# Tuning a helical minibinder against ribosomal protein bL9

A phenylalanine lies among the polar and aliphatic side chains of a helix in the target, large ribosomal subunit protein bL9 from Nitrospinota.

Target sequence, possibly a single domain: MKLLLLEEVEKLGHLGDEVEVRDGYGRNYLIPQGKAILATANNVKEFQHHKGIIQRKLKKLKGEAETQAEAIGKLRIQVSKKVGDQGKLFGSVTSQEIADLVEAQGVQIDRRKIQLSDPIKALGEFEVPLKLHPEVTAKIHVTVSAEEEPKADAEEETATSEQAETESA

Starting minibinder, 87 residues: KALVERIERLLRKLSSKSRRTQILRRIFMIFLRQIEQKWQQAKQQGSGGSGNDEEEEEEFEEKIEIILDIFEEQIEKIEEAEEEAER

Folding the sequences together gives this model.
Amino acid sequence: MKLLLLEEVEKLGHLGDEVEVRDGYGRNYLIPQGKAILATANNVKEFQHHKGIIQRKLKKLKGEAETQAEAIGKLRIQVSKKVGDQGKLFGSVTSQEIADLVEAQGVQIDRRKIQLSDPIKALGEFEVPLKLHPEVTAKIHVTVSAEEEPKADAEEETATSEQAETESA
Amino acid sequence: KALVERIERLLRKLSSKSRRTQILRRIFMIFLRQIEQKWQQAKQQGSGGSGNDEEEEEEFEEKIEIILDIFEEQIEKIEEAEEEAER
């Protein structure tokens, strides 16, 4: 008898394969266990038709997410923040601010999907992950610069301000 | 949870209808089993996921929601086709 496999069966084949087996093996094992169905022309066509539709919809959703990720990856988000006396930001760059800036450039995103565990508190360039799909993550390129006149080139070195932690003021 | 209720409702609709519905139910179970197997493999190989179990569970739920949305749409299309064939 010819069967259409609904799951991988050792030595027979893979999901969706047509196989020919002995009637007893099909009737007493594969079909009752839910591992196969009769491979009639109608059953094979319906299975492939529905599987194809579902696969196309899954691919379409992933493709839409990939297209959006490419658009976001081409964006350059520039954030100007006031810098305190010691080169630290006055405030921080939050995921909400990043989302607002991306939306201002014409791309709608869900700020809850931005994966920023800590707000950005330093100048520089950062890549902020944005999860658009379980298998698609976009990278938001964020450049944080000083709003006033300080040169950004000279700041990358002094990450740890070890003194001035409010010694007796 | 709401996902479990949606899955059970979908399975009930798939089990009580035509031959096409029965085929769709088996395809649905195949996709669910594949997602569950990948989830369990990641959990075992990751040796405890290093404290990111909530993110992995959320990813698993998102994949299931996508599958549910697609299958609910397919069931609606089958129901529309069956109603037109009767009329």

All structures and binding effects here are model predictions, and experiments might disagree. Each round edited the incumbent, the best design so far, and was compared with it.

## Round 1

E62M, I70V and K77P altered binder helix 3, whose contacts were unknown because the starting design had no reliable placement on the target. When they were introduced, the predicted complex was about as tight as before. Placement stayed uncertain, and the edits were dropped.

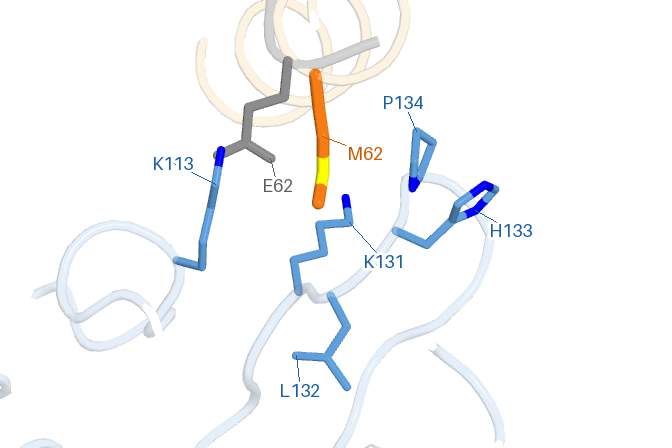
E62M near target K131 and P134, with the old side chain gray, the new one orange and target residues blue. Here and below, any dashes link polar atoms that lie close in one sampled model; only those that persist from model to model count as bonds in the text.

## Round 2

I30A shortened a helix 2 isoleucine with no established partner. Its predicted effect on the binder's hold was negligible. The alanine variant also lacked a dependable pose and was not kept.

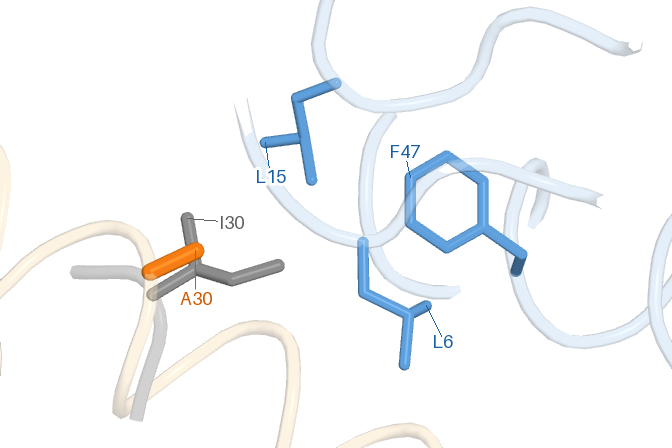
I30A with target L6, L15 and F47.

## Round 3

L24F and R26Q in helix 2 accompanied I66V and I70V in helix 3, all at positions without known contacts. For predicted binding, the set was inconsequential. No clear interface emerged, and the starting design remained the incumbent.

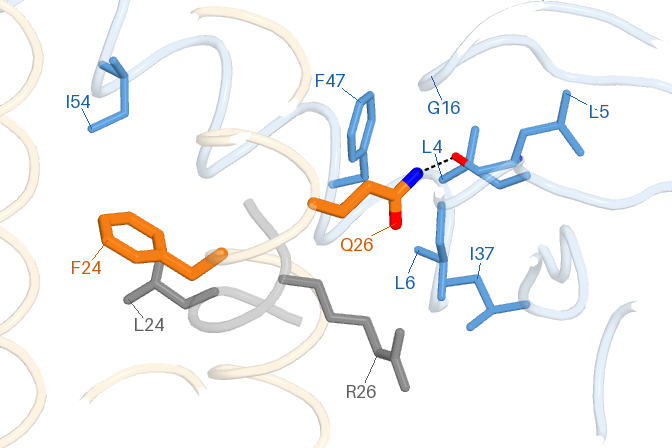
R26Q and L24F with target L6, I37, F47 and I54.

## Round 4

R19K in helix 2 joined E62T, I67M and F71A in helix 3, again without defined partners. Predicted binding deteriorated, and the set was discarded. Losing an aromatic ring may have mattered, but no trustworthy pose supported that guess.

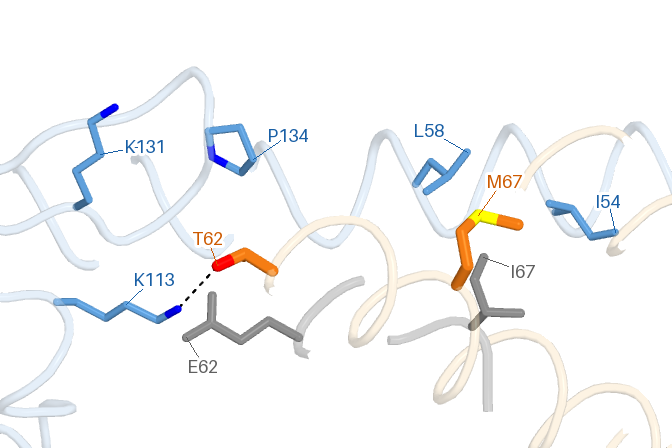
E62T and I67M with target I54, L58, K131 and P134.

## Round 5

F71Y added a hydroxyl and E73K reversed a charge, at helix 3 positions with unresolved contacts. Modelled binding was diminished by the pair, which was rejected. The binder still had no settled position to explain why.

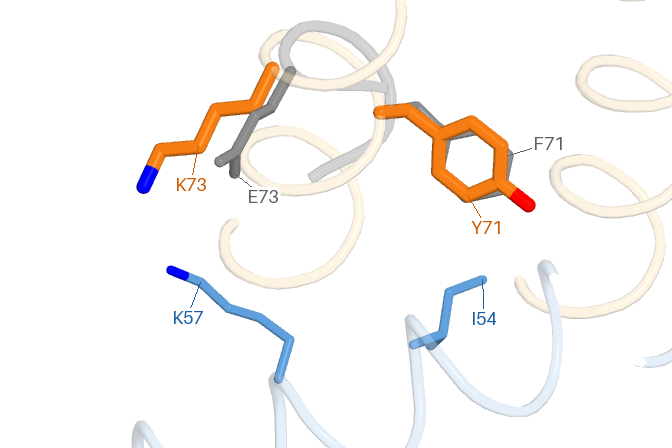
F71Y and E73K with target I54 and K57.

## Round 6

R19I and R26A removed helix 2 arginines, while I70L and Q74E altered helix 3; none of the old residues had an assignable contact. With these edits, the predicted complex was tighter, and the variant became the incumbent.

A credible pose appeared. Binder I19 met target I37, A26 met L6, and L70 nestled among I54, K57, L58 and L61. Binder E74 hydrogen-bonded to H50, touched I53 and formed a salt bridge with K57. Removing long, charged side chains plausibly let helix 2 approach a nonpolar surface, though no edit was isolated.

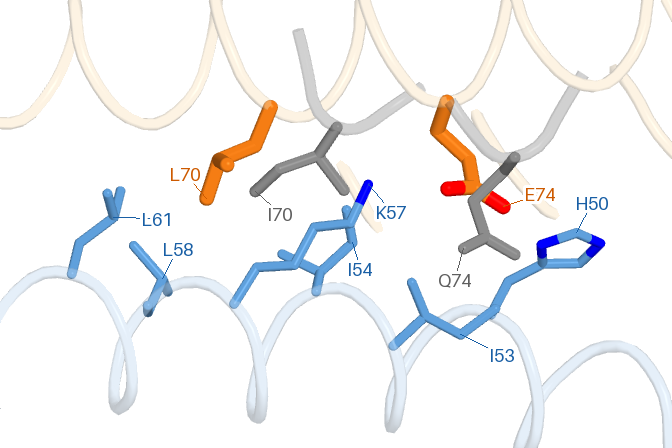
I70L and Q74E with target H50, I53, I54, K57, L58 and L61.

## Round 7

R20K changed the helix 2 salt-bridge partner of target E46, and E59I replaced a helix 3 residue resting against target P134. The predicted hold was neither tighter nor looser, so the incumbent stood. Binder K20 preserved the bridge, suggesting that either positive side chain served. Binder I59 only grazed K131 and P134, while K63 gained contact with E135.

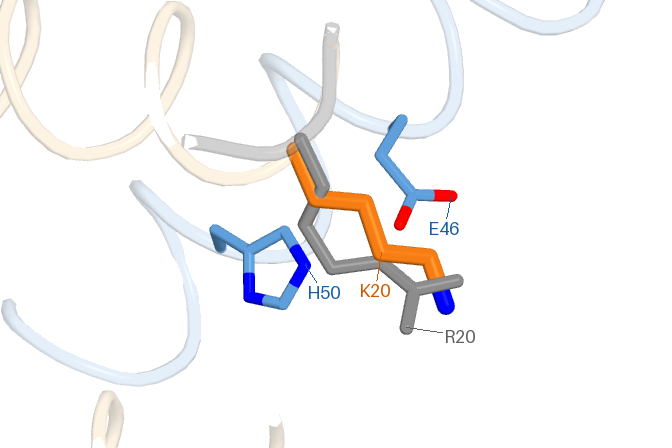
R20K with target E46 and H50.

## Round 8

Q22F and A26W put aromatic rings at positions touching target L6, and E59A trimmed the neighbor of target P134. For predicted binding, the combination was severely harmful and was dropped. The pose became unreliable, possibly because the rings, especially tryptophan in place of alanine, needed more room than L6 left.

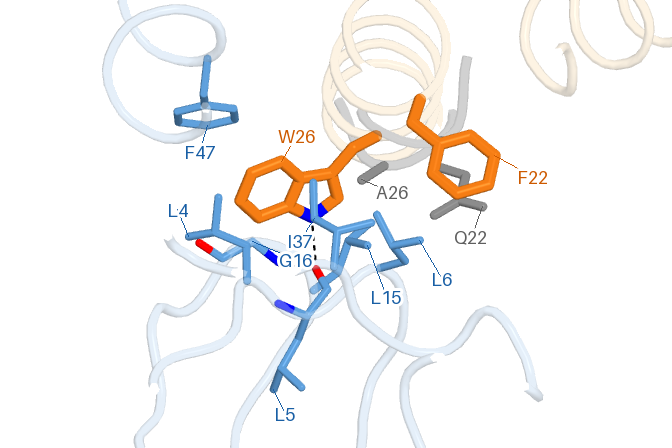
A26W and Q22F with target L4, L6, L15, I37 and F47.

## Round 9

I19T, E59K and E74L changed the residues facing, respectively, target I37, P134 and the H50, I53 and K57 group. Predicted binding improved, and all three were carried forward.

Binder L74 traded its predecessor's polar bonds for packing against H50, I53 and I54. Binder T19 brushed I37 and N43, and K59 stayed against P134. Elsewhere, binder F31 reached K51, K63 reached E135, and E58 bridged to K131. Leucine may have suited the largely nonpolar patch better than glutamate, but the credit could not be divided.

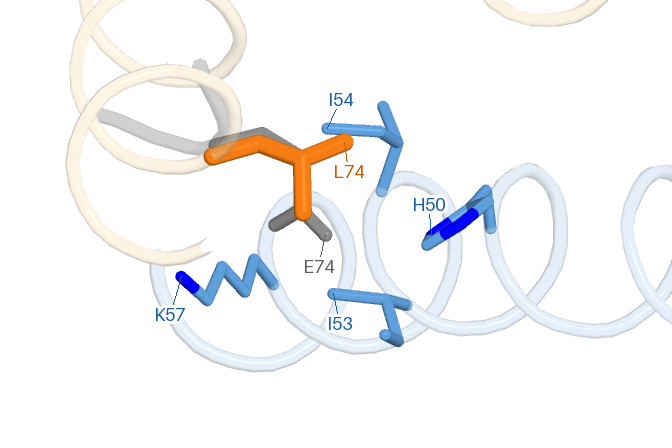
E74L with target H50, I53, I54 and K57.

## Round 10

Q22E added a charge beside target L6, and F71M replaced a ring lying against target I54. Modelled binding was essentially unaffected, and neither edit was kept. Both new residues retained those partners, though binder I23 lost N43. Methionine apparently supplied enough nonpolar surface for I54.

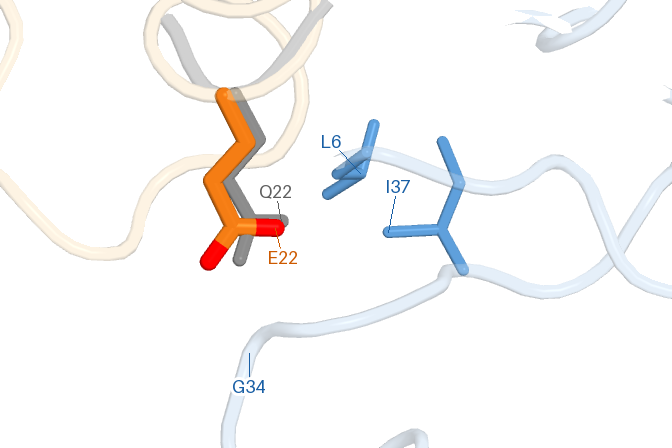
Q22E with target L6, G34 and I37.

## Round 11

L24Q changed a leucine against target H50, and L74I one against H50, I53 and I54. When both were introduced, the predicted complex was weaker, and they were discarded.

Binder Q24 still touched H50 and added a hydrogen bond, but I74 kept only I54. Binder L70 lost L61, and I78 lost H50. Isoleucine branches nearer the backbone than leucine, which may have cost reach that the hydrogen bond could not repay.

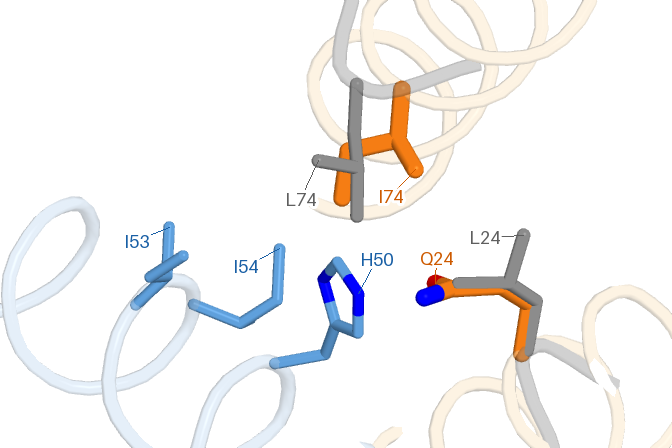
L74I and L24Q with target H50, I53 and I54.

## Round 12

I27R placed a charge where isoleucine had met target F47, H50 and K51. K63E reversed the salt-bridge partner of target E135, I66F enlarged a neighbor of P134, and L70V shortened the residue spanning I54, K57, L58 and L61.

The predicted hold was far looser, and the set was rejected. No credible pose survived. A buried arginine, repulsion from E135, crowding or lost packing could each have contributed.

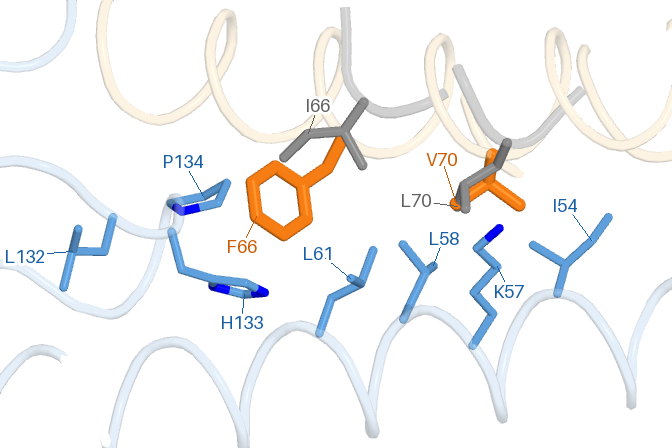
L70V and I66F with target I54, K57, L58, L61 and P134.

## Round 13

Q22K, L24H and F71K altered the residues touching target L6, H50 and I54, respectively, while E73V removed the acid paired with K57. For predicted binding, these edits were very harmful, and none was retained. The binder's placement became uncertain. Adding lysines and removing an acid probably suited the lysine-rich target helix poorly.

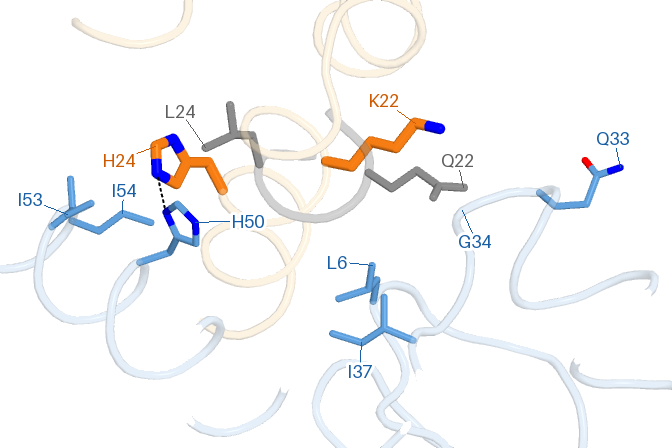
L24H and Q22K with target L6, I37, H50 and I54.

## Round 14

F31L shrank a helix 2 residue covering target K51, I54, Q55 and L58, and E73Q neutralized the partner of target K57. Predicted binding deteriorated sharply, so the incumbent stayed.

Binder L31 reached only L58, and Q73 made no lasting contact. Binder I27 picked up I54, but I23 lost N43, I67 lost L58 and L70 lost I54. The broad ring and the salt bridge may both have steadied the interface.

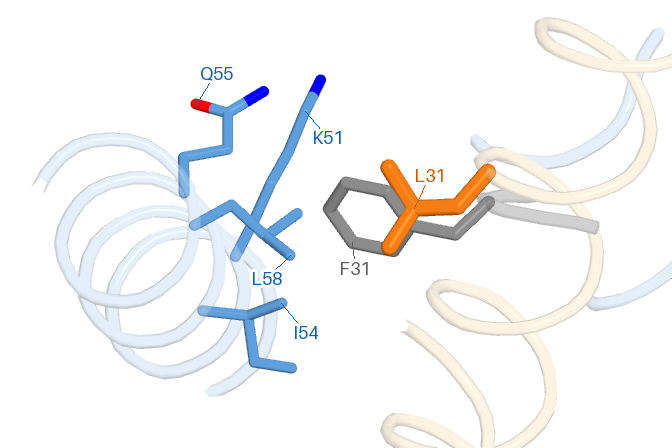
F31L with target K51, I54, Q55 and L58.

## Round 15

L3V changed a helix 1 residue without persistent target contact, and I30L reshaped one touching target L15 and F47. Modelled binding was enhanced, and both edits entered the incumbent.

Binder L30 kept L15 and exchanged F47 for K51, while V3 stayed off the interface. A better fit against the lysine's hydrocarbon stem was a plausible cause, although an indirect effect of L3V could not be excluded.

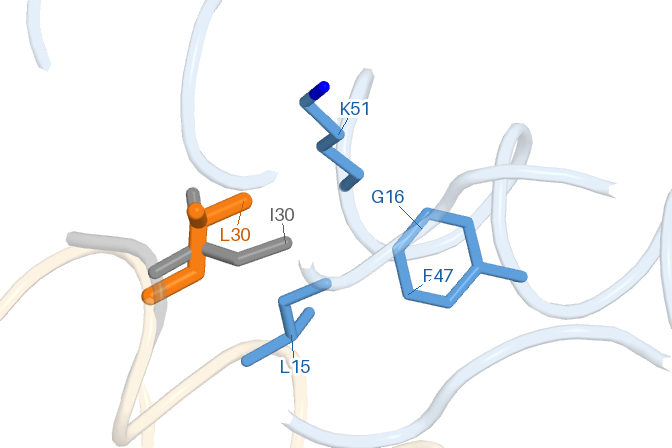
I30L with target L15, G16, F47 and K51.

## Round 16

F31L again replaced the ring over target K51, I54, Q55 and L58. K63L changed the residue against P134 and E135, and E73M removed the charge facing K57. With these edits, the predicted complex was much weaker, and they were dropped.

Binder L31 retained only L58, L63 kept its packing without the salt bridge, and M73 had no stable partner. Binder K38 gained a bridge to E135, but the I23–N43, L30–K51 and E58–K131 binder–target contacts vanished. As in round 14, binder F31 and E73 were lost together, so their importance could not be separated.

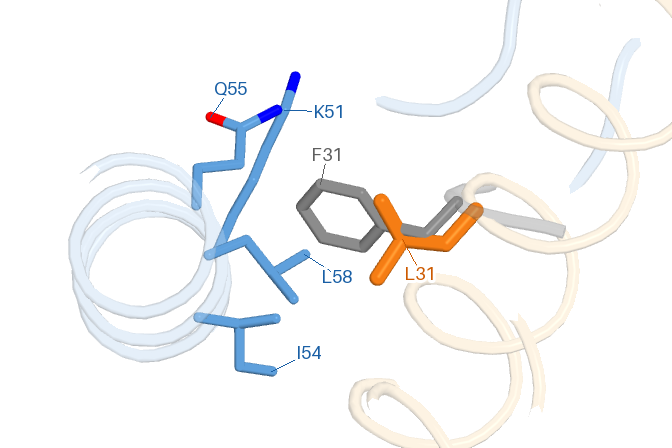
F31L with target K51, I54, Q55 and L58.

## Round 17

A2P replaced an alanine at the start of helix 1 that made no sustained target contact. The predicted hold was tighter, and the edit was kept. The proline made no such contact either, so the interface did not explain the gain. Proline often suits a helix's first turn and may have steadied the binder itself.

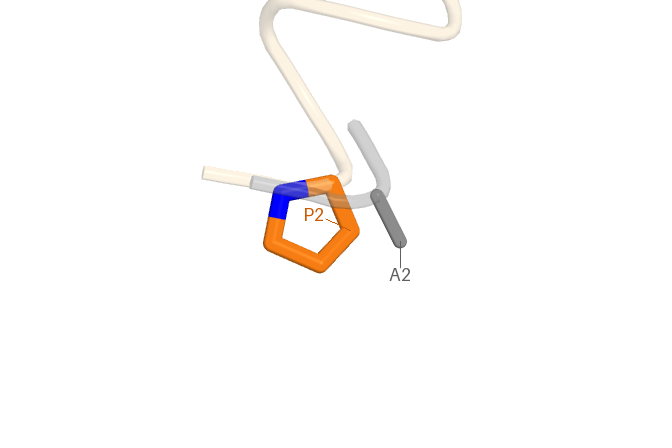
A2P, with no target residue near enough to draw.

## Round 18

K38E reversed the charge of a helix 2 residue without a regular target partner. For predicted binding, it was inconsequential, and it was not adopted. Binder E38 lay near the like-charged target E135, and binder E62 lost its packing against K131, apparently at little cost.

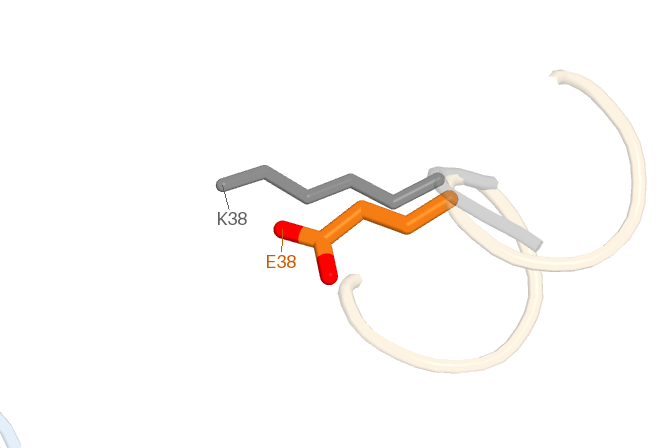
K38E, with no target residue close enough to show.

## The resulting design

The round 17 variant was best overall, with far better predicted binding than the start and a confidently modelled interface. It carried A2P, L3V, R19T, R26A, I30L, E59K, I70L and Q74L.

Final sequence: KPVVERIERLLRKLSSKSTRTQILRAIFMLFLRQIEQKWQQAKQQGSGGSGNDEEEEEKFEEKIEIILDLFEELIEKIEEAEEEAER

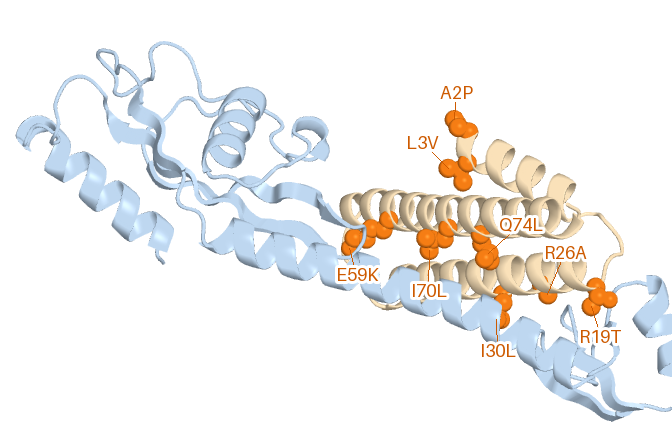
The final complex, with the target pale blue, the binder pale orange and side chains differing from the start as orange spheres.

## What the target wants

The predictions favored nonpolar side chains from binder helices 2 and 3 along the target helix. Binder I23 and I27 covered target F47, L24 and I78 met H50, and F31 spanned K51 to L58. Leucines suited binder positions 30, 70 and 74, with L70 and L74 sharing target I54. Phenylalanine or methionine served at binder position 71, and a small alanine at 26 fitted against target L6.

Around that core, the favored design paired opposite charges: binder R20 (or lysine) with target E46, R33 with E8, E62 with K131, K63 with E135, and E73 with K57.

The predictions argued against aromatic bulk at binder positions 22 and 26, positive charge at 27 or 71, isoleucine at 74, and shrinking F31 while removing the E73 charge. Each warning came from combined edits, so none established the cost of a single substitution.